Q: Which surface of the target does the binder cover?

A: A largely helical face and its adjoining loops, mixing hydrophobic and charged side chains, on a carrot reverse transcriptase zinc-binding domain-containing protein.

Q: The target sequence is: MPKCAFFFWLAIKNRLLTKDKMRLFEMQVDPRCVLCNGGLESSHHLFSNCPFFAALRAESPVQFNADWDLCRTGAFFIGNTSRIKKRIGGLFIAVAIYHTWKERNFRIHNVGKHNSPSRVLLRVKEMVRERLFSCNSFKRMAANHPGIIPLLY

The starting minibinder, 84 residues long, is: MVEIELKNKKFGKILIEMEKVDDDTVSVKLKLVSEGIKSIEAEFNLKDGTMRVEIEPGKLKKEDLIDILEIVPQLVMMYFAPFD

Backbone model:
């Protein structure tokens, strides 16, 4: 998943070209978040405070820190989480970031058109399943953990 | 054709021209207005996310352009990537 990894890495490094950064380049942009219309767009807003992303994060099989700045330090998970759940959760959040960024770009260029968080979540789960089920090591691990497969649906 | 104007502390005004030349390829031209007629050409592949950049030897160094080259793929994807 080269595209997902690329945007996940940019998000971790605070390098996504969010509207606050576009303004530093003096680009003419409406600074409001197109996903929620409730705040100004920044990486912190998109991945901490934005209700759109929060809806995706709430469907994760593992509980993430709601503060993206803590996640960027490596503190992604809250509580004790098994190794297989961390593998699923890590992939889930990377895919969720990618699809959130894609929907944000889509809305910027298609005014009045949008995909709901529920529709985007379906795409996130589908991509997570496709990646995990293509991996023989995951299939072996899931065979020994019968409760894992339902978490992917 | 998409045309974007931005300002960068190192190079001042930069004009970015982007045009989809086939289903998978976006042609990119960066014009460094403060540096005269200097331009940088790139090709971005929408299918695999790679970018090829042509810089004339001895004209500019890639290190001087890192900040701009980091945002170009994001701009290309913003304007030309289909929703999947």
């Amino acid at each position: 998943m080269p595209k997902c990894a690329f945007f996940f890495w940019l998000a971790i490094k605070n390098r996504l070209l969010t509207k606050d950064k576009m303004r530093l380049f003096e680009m003419q942009v409406d600074p409001r978040c197109v996903l929620c219309n409730g705040g100004l767009e920044s990486s912190h807003h998109l991945f901490s405070n934005c209700p759109f992303f929060a809806a995706l994060r709430a469907e994760s099989p593992v509980q993430f820190n709601a503060d993206w700045d803590l996640c960027r330090t490596g503190a992604f998970f809250i509580g004790n989480t098994s190794r297989i759940k961390k593998r699923i959760g890590g992939l889930f959040i990377a895919v969720a970031i990618y699809h959130t960024w894609k929907e944000r770009n889509f809305r910027i260029h298609n005014v009045g058109k949008h995909n709901s968080p529920s529709r985007v979540l379906l795409r996130v789960k589908e991509m997570v399943r496709e990646r995990l089920f293509s991996c023989n090591s995951f299939k072996r691990m899931a065979a020994n953990h019968p409760g894992i497969i339902p978490l992917l649906y | 054709m998409v045309e974007i104007e931005l300002k960068n502390k190192k190079f001042g005004k930069i004009l970015i021209e982007m045009e989809k030349v086939d289903d998978d390829t976006v042609s990119v031209k960066l014009k460094l207005v403060s540096e005269g007629i200097k331009s940088i050409e790139a090709e971005f592949n929408l299918k695999d996310g790679t970018m090829r950049v042509e810089i004339e030897p001895g004209k500019l160094k890639k290190e001087d352009l890192i900040d701009i080259l980091e945002i170009v793929p994001q701009l290309v994807m913003m304007y030309f990537a289909p929703f999947d």

How is each trial judged?

A: Against the baseline, the best design so far. Structures and outcomes alike come from computation, not laboratory measurement.

Q: Do methionine in place of the binder's Leu6, arginine in place of Lys7 and tyrosine in place of Met77 weaken or strengthen association?

A: Strengthen it, by prediction, and all three join the baseline. Met6 keeps the target's Phe25 and also reaches Met27, plausibly extending hydrophobic packing. Arg7 preserves the salt bridge to target Glu26, and Tyr77 the packing against target Lys3 and Phe7.

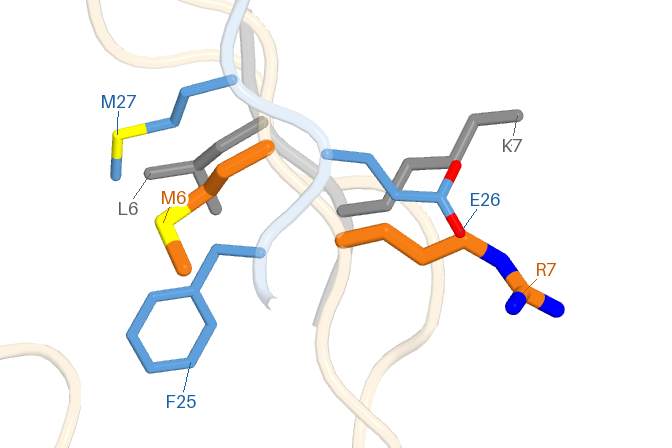
Substitutions to Met6 and Arg7 beside target Phe25, Glu26 and Met27, with old side chains gray, new ones orange and the target blue. Dashes in these pictures mark polar contacts in a single prediction; the text goes by what most predictions agree on, which may be fewer bonds.

Q: Do leucine in place of Ile4, asparagine in place of Arg7, glutamine in place of Glu70 and methionine in place of Phe83 damage binding?

A: They do; predicted binding suffers. Neutral amides give up the salt bridges to target Glu26 and Arg15, which may contribute. Position 83 moves from target Lys102 to Phe106 and Asn110.

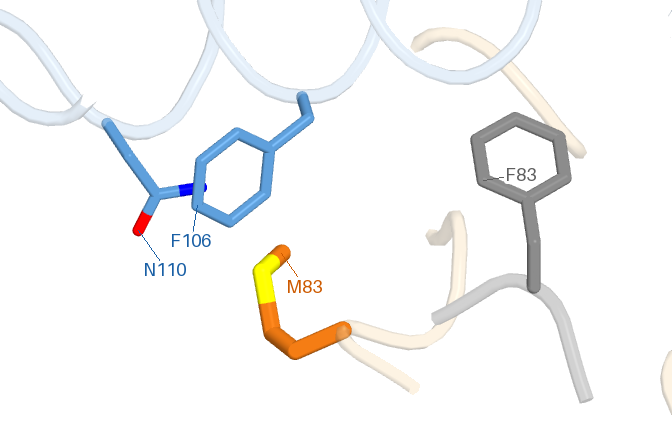
Methionine in place of Phe83 near target Phe106 and Asn110, the old binder overlaid on the new pose.

Q: Would isoleucine in place of Leu69, histidine in place of Tyr79 and leucine in place of Pro82 be expected to raise or lower binding?

A: Lower it, most likely. Position 79 still meets target His109 and the others make little or no contact, leaving the decline unexplained.

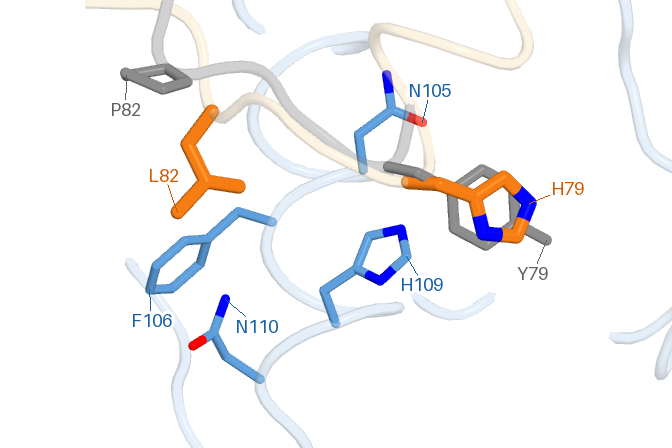
Substitutions to His79 and Leu82 near target Asn105, Phe106 and His109.

Q: How would you classify methionine in place of Arg7, valine in place of Ile71, tryptophan in place of Tyr77 and asparagine in place of Tyr79?

A: Detrimental to predicted affinity. All four retain their packing partners, but uncharged Met7 loses the salt bridge to target Glu26, a possible cause.

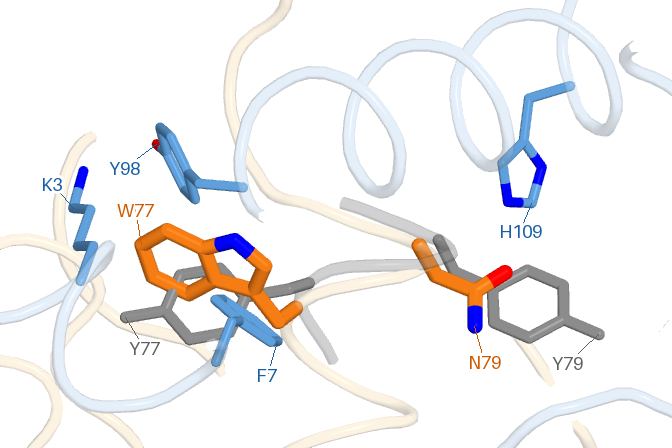
Substitutions to Trp77 and Asn79 near target Lys3, Phe7 and His109.

Q: Do lysine in place of Glu5, arginine in place of Met6, aspartate in place of Glu70 and alanine in place of Pro82 push affinity up or down?

A: Far down, as modelled. The backbone hydrogen bond to target Phe25 passes from binder Arg7 to Lys5, suggesting a slipped strand. Arg6 loses target Met27, and the shorter Asp70 loses target Leu10.

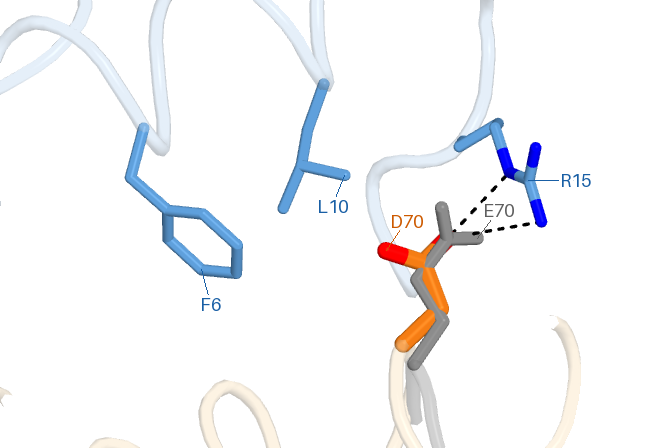
Aspartate in place of Glu70 near target Phe6, Leu10 and Arg15.

Q: Would methionine in place of Leu46, histidine in place of Ile71, valine in place of Leu75 and tryptophan in place of Tyr79 compromise the binder's hold?

A: Yes, severely, by prediction. The shorter Val75 only grazes target Leu17, and binder Glu70 loses packing against target Leu10 and Arg15, suggesting a poorly seated helix.

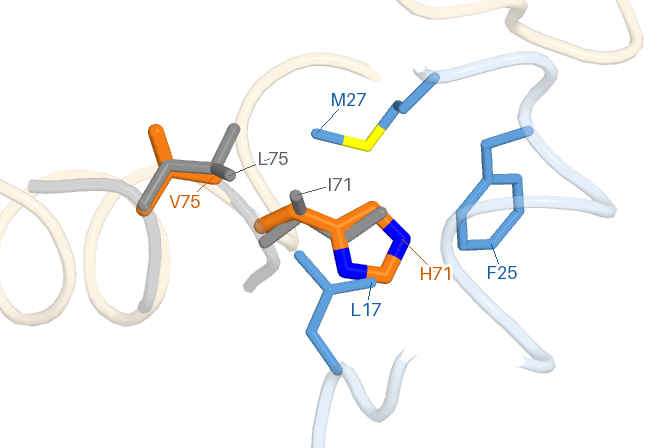
Substitutions to His71 and Val75 near target Leu17, Phe25 and Met27.

Q: Do lysine in place of Glu5, methionine in place of Gly49, leucine in place of Met78 and leucine in place of Pro82 weaken or strengthen association?

A: Strengthen it, as computed, making a new baseline. Where glycine has no lasting contact, Met49 covers target Pro2, Lys3 and Phe6, perhaps burying more hydrophobic surface. Leu78 trades target Met22 for Ile108.

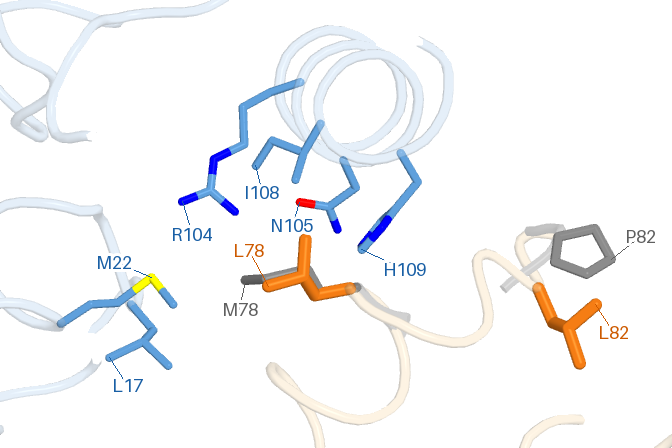
Substitutions to Leu78 and Leu82 near target Met22, Asn105, Ile108 and His109.

Q: Do threonine in place of Tyr79, tryptophan in place of Phe83 and glutamine in place of Asp84 damage binding?

A: They do; predicted binding suffers greatly. The baseline's two rings rest against target His109 and Lys102, but the variant cannot be placed reliably, so the cause is unclear.

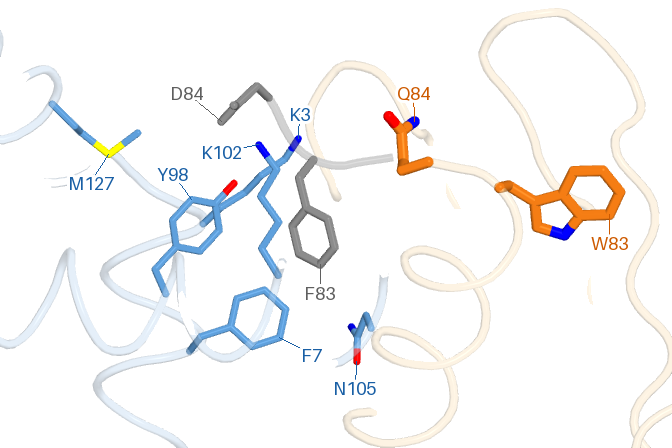
Substitutions to Trp83 and Gln84, overlaid on the baseline pose near target Lys3, Tyr98 and Lys102.

Q: Would tryptophan in place of Lys5, tyrosine in place of Met6 and tyrosine in place of Glu70 raise or lower binding?

A: A steep fall is expected. The binder shifts, perhaps to accommodate the bulky rings, and its Arg7 backbone pairs with target Leu24 instead of Phe25. Tyr70 forfeits the salt bridge to target Arg15.

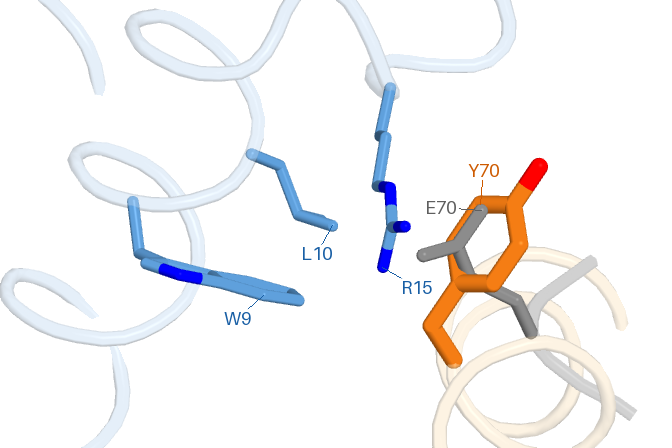
Tyrosine in place of Glu70 near target Trp9, Leu10 and Arg15.

Q: Are phenylalanine in place of Tyr77, aspartate in place of Tyr79 and glycine in place of Leu82 enhancing, neutral or detrimental?

A: Neutral for predicted affinity, so the baseline stays. Phe77 adds packing against target Tyr98 and Trp101, while Asp79 nearly loses target His109; these may cancel.

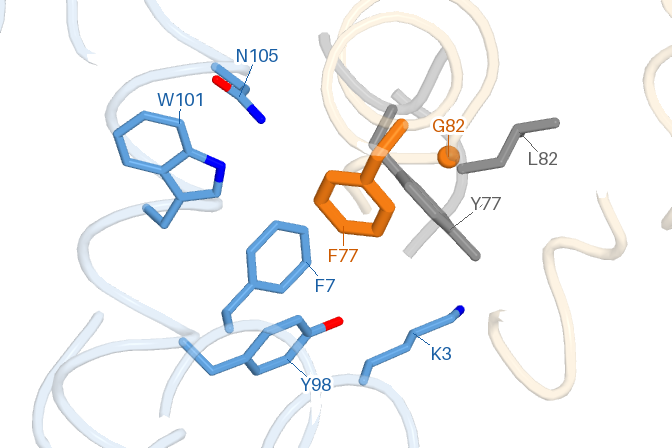
Substitutions to Phe77 and Gly82 near target Phe7, Tyr98 and Trp101.

Q: Do glutamine in place of Pro73, histidine in place of Tyr79 and tyrosine in place of Phe83 push affinity up or down?

A: Up, as modelled, and all three carry forward. Contacts don't explain it: Gln73 keeps target Phe6, while the other two lose packing. Removing proline may steady the binder's helix.

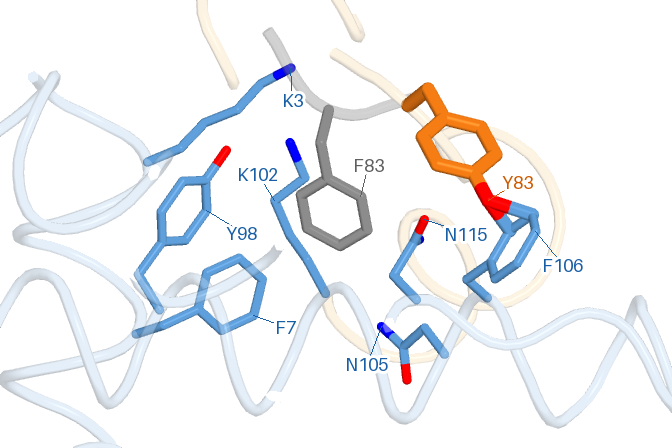
Tyrosine in place of Phe83, with target Tyr98, Lys102 and Phe106.

Q: Would isoleucine in place of Val21, glutamate in place of Ile66 and glutamate in place of Asp67 compromise the hold?

A: Unlikely; the predicted hold is about the same, and the baseline stands. Positions 21 and 66 make no lasting target contact, and position 67's lost salt bridge to target Arg15 seems dispensable.

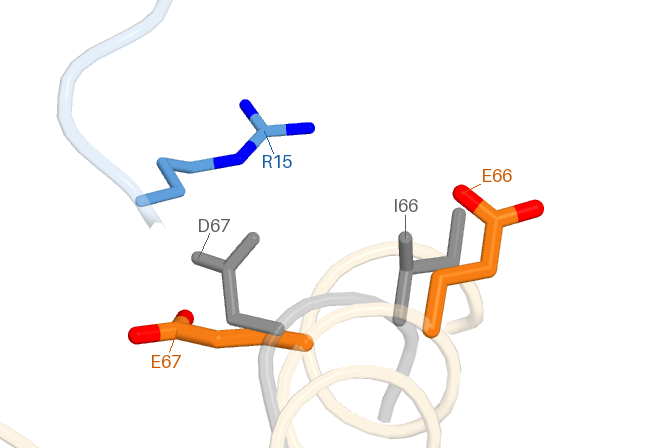
Substitutions to Glu66 and Glu67, with target Arg15.

Q: Do valine in place of Ile71, serine in place of Leu75 and alanine in place of Tyr83 weaken or strengthen association?

A: Weaken it greatly, by prediction, leaving no dependable placement. Ile71 and Leu75 together cover target Leu17, Phe25 and Met27, a hydrophobic patch that smaller or polar side chains probably fill poorly.

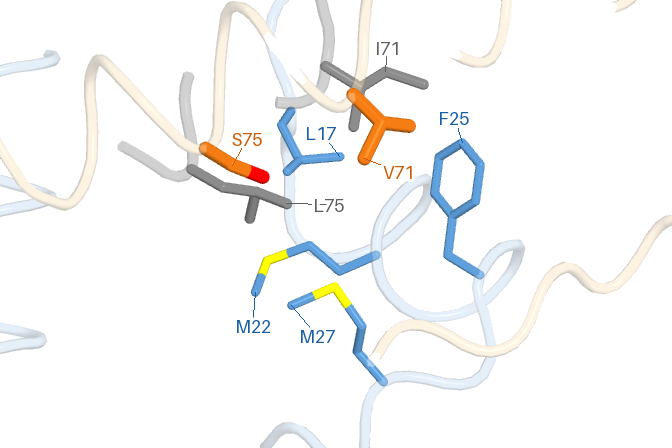
Substitutions to Val71 and Ser75, with target Leu17, Phe25 and Met27.

Q: Do alanine in place of Arg7, glutamine in place of Leu75 and aspartate in place of Tyr77 damage binding?

A: They do; computed binding suffers badly, and the binder's position is uncertain. Alanine cannot form the salt bridge to target Glu26, and polar replacements presumably suit target Leu17, Met27 and Phe7 poorly.

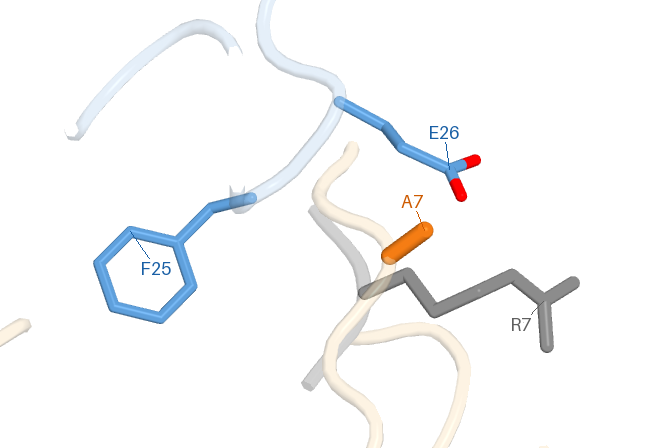
Alanine in place of Arg7, overlaid on the baseline pose beside target Phe25 and Glu26.

Q: Would valine in place of Leu75 and arginine in place of both Leu78 and Tyr83 be expected to raise or lower binding?

A: Lower it sharply, most likely. Val75 scarcely reaches target Leu17 and Met27, and Arg78 may be repelled by nearby target Arg104. Arg83's new hydrogen bonds to target His109 and Asn110 apparently cannot compensate.

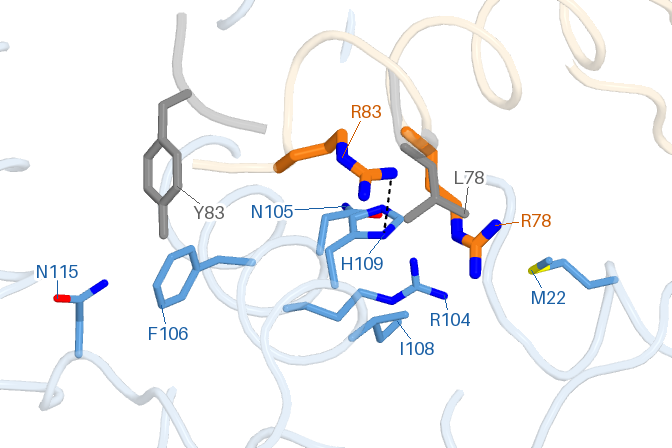
Substitutions to Arg78 and Arg83 near target Arg104, Ile108 and His109.

Q: How would you classify proline in place of Met49, glutamine in place of Glu70 and alanine in place of Leu78?

A: Neutral for modelled affinity, so none carries forward. Pro49 keeps methionine's partners, though Ala78 loses target Ile108. Gln70 exchanges salt bridges with target Lys13 and Arg15 for a hydrogen bond to the latter, suggesting charge is not essential here.

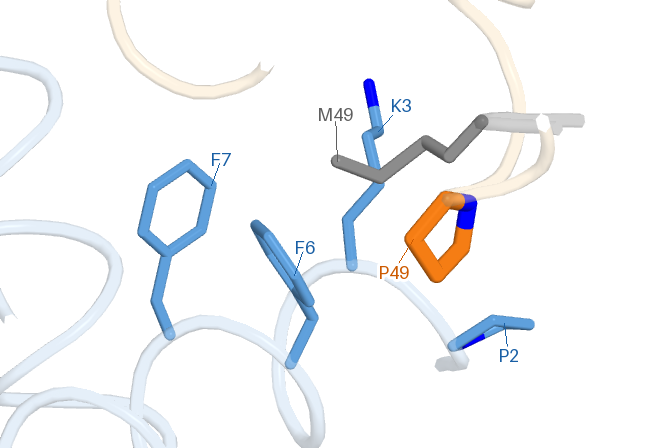
Proline in place of Met49 near target Pro2, Lys3 and Phe6.

Q: Which design is best overall?

A: The one combining trials 1, 7 and 11, with a confident interface and far better predicted binding than the start: MVEIKMRNKKFGKILIEMEKVDDDTVSVKLKLVSEGIKSIEAEFNLKDMTMRVEIEPGKLKKEDLIDILEIVQQLVYLHFALYD

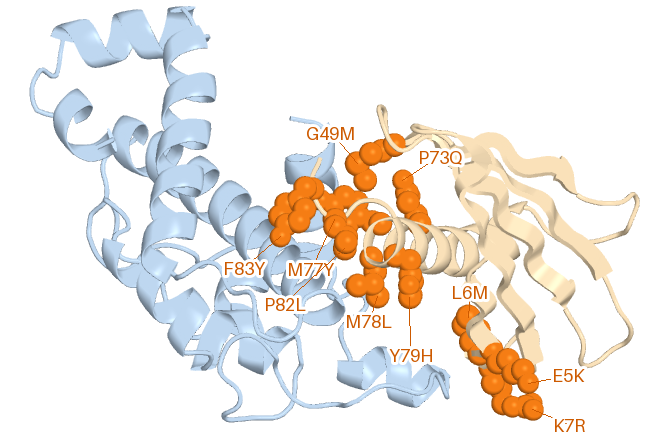
The final complex, target pale blue and binder pale orange, with side chains changed from the start as orange spheres.

Q: What does this target want from a binder?

A: The predictions favor hydrophobic cover of target Leu17, Phe25 and Met27 by binder Met6, Ile71 and Leu75, with a positive residue at binder position 7 facing target Glu26. They also favor a nonpolar side chain at 49 against target Phe6, tyrosine or phenylalanine at 77 against target Phe7, and glutamate or possibly glutamine at 70 beside target Arg15. Binder Gln74, never varied, hydrogen-bonds to the backbone of target Arg15 and Leu17.

Because substitutions come in groups, individual roles remain inferences. With that caution, the predictions disfavor smaller or polar residues at binder position 75, positive charge at 78, and changes that disturb the first strand's backbone pairing with target Phe25.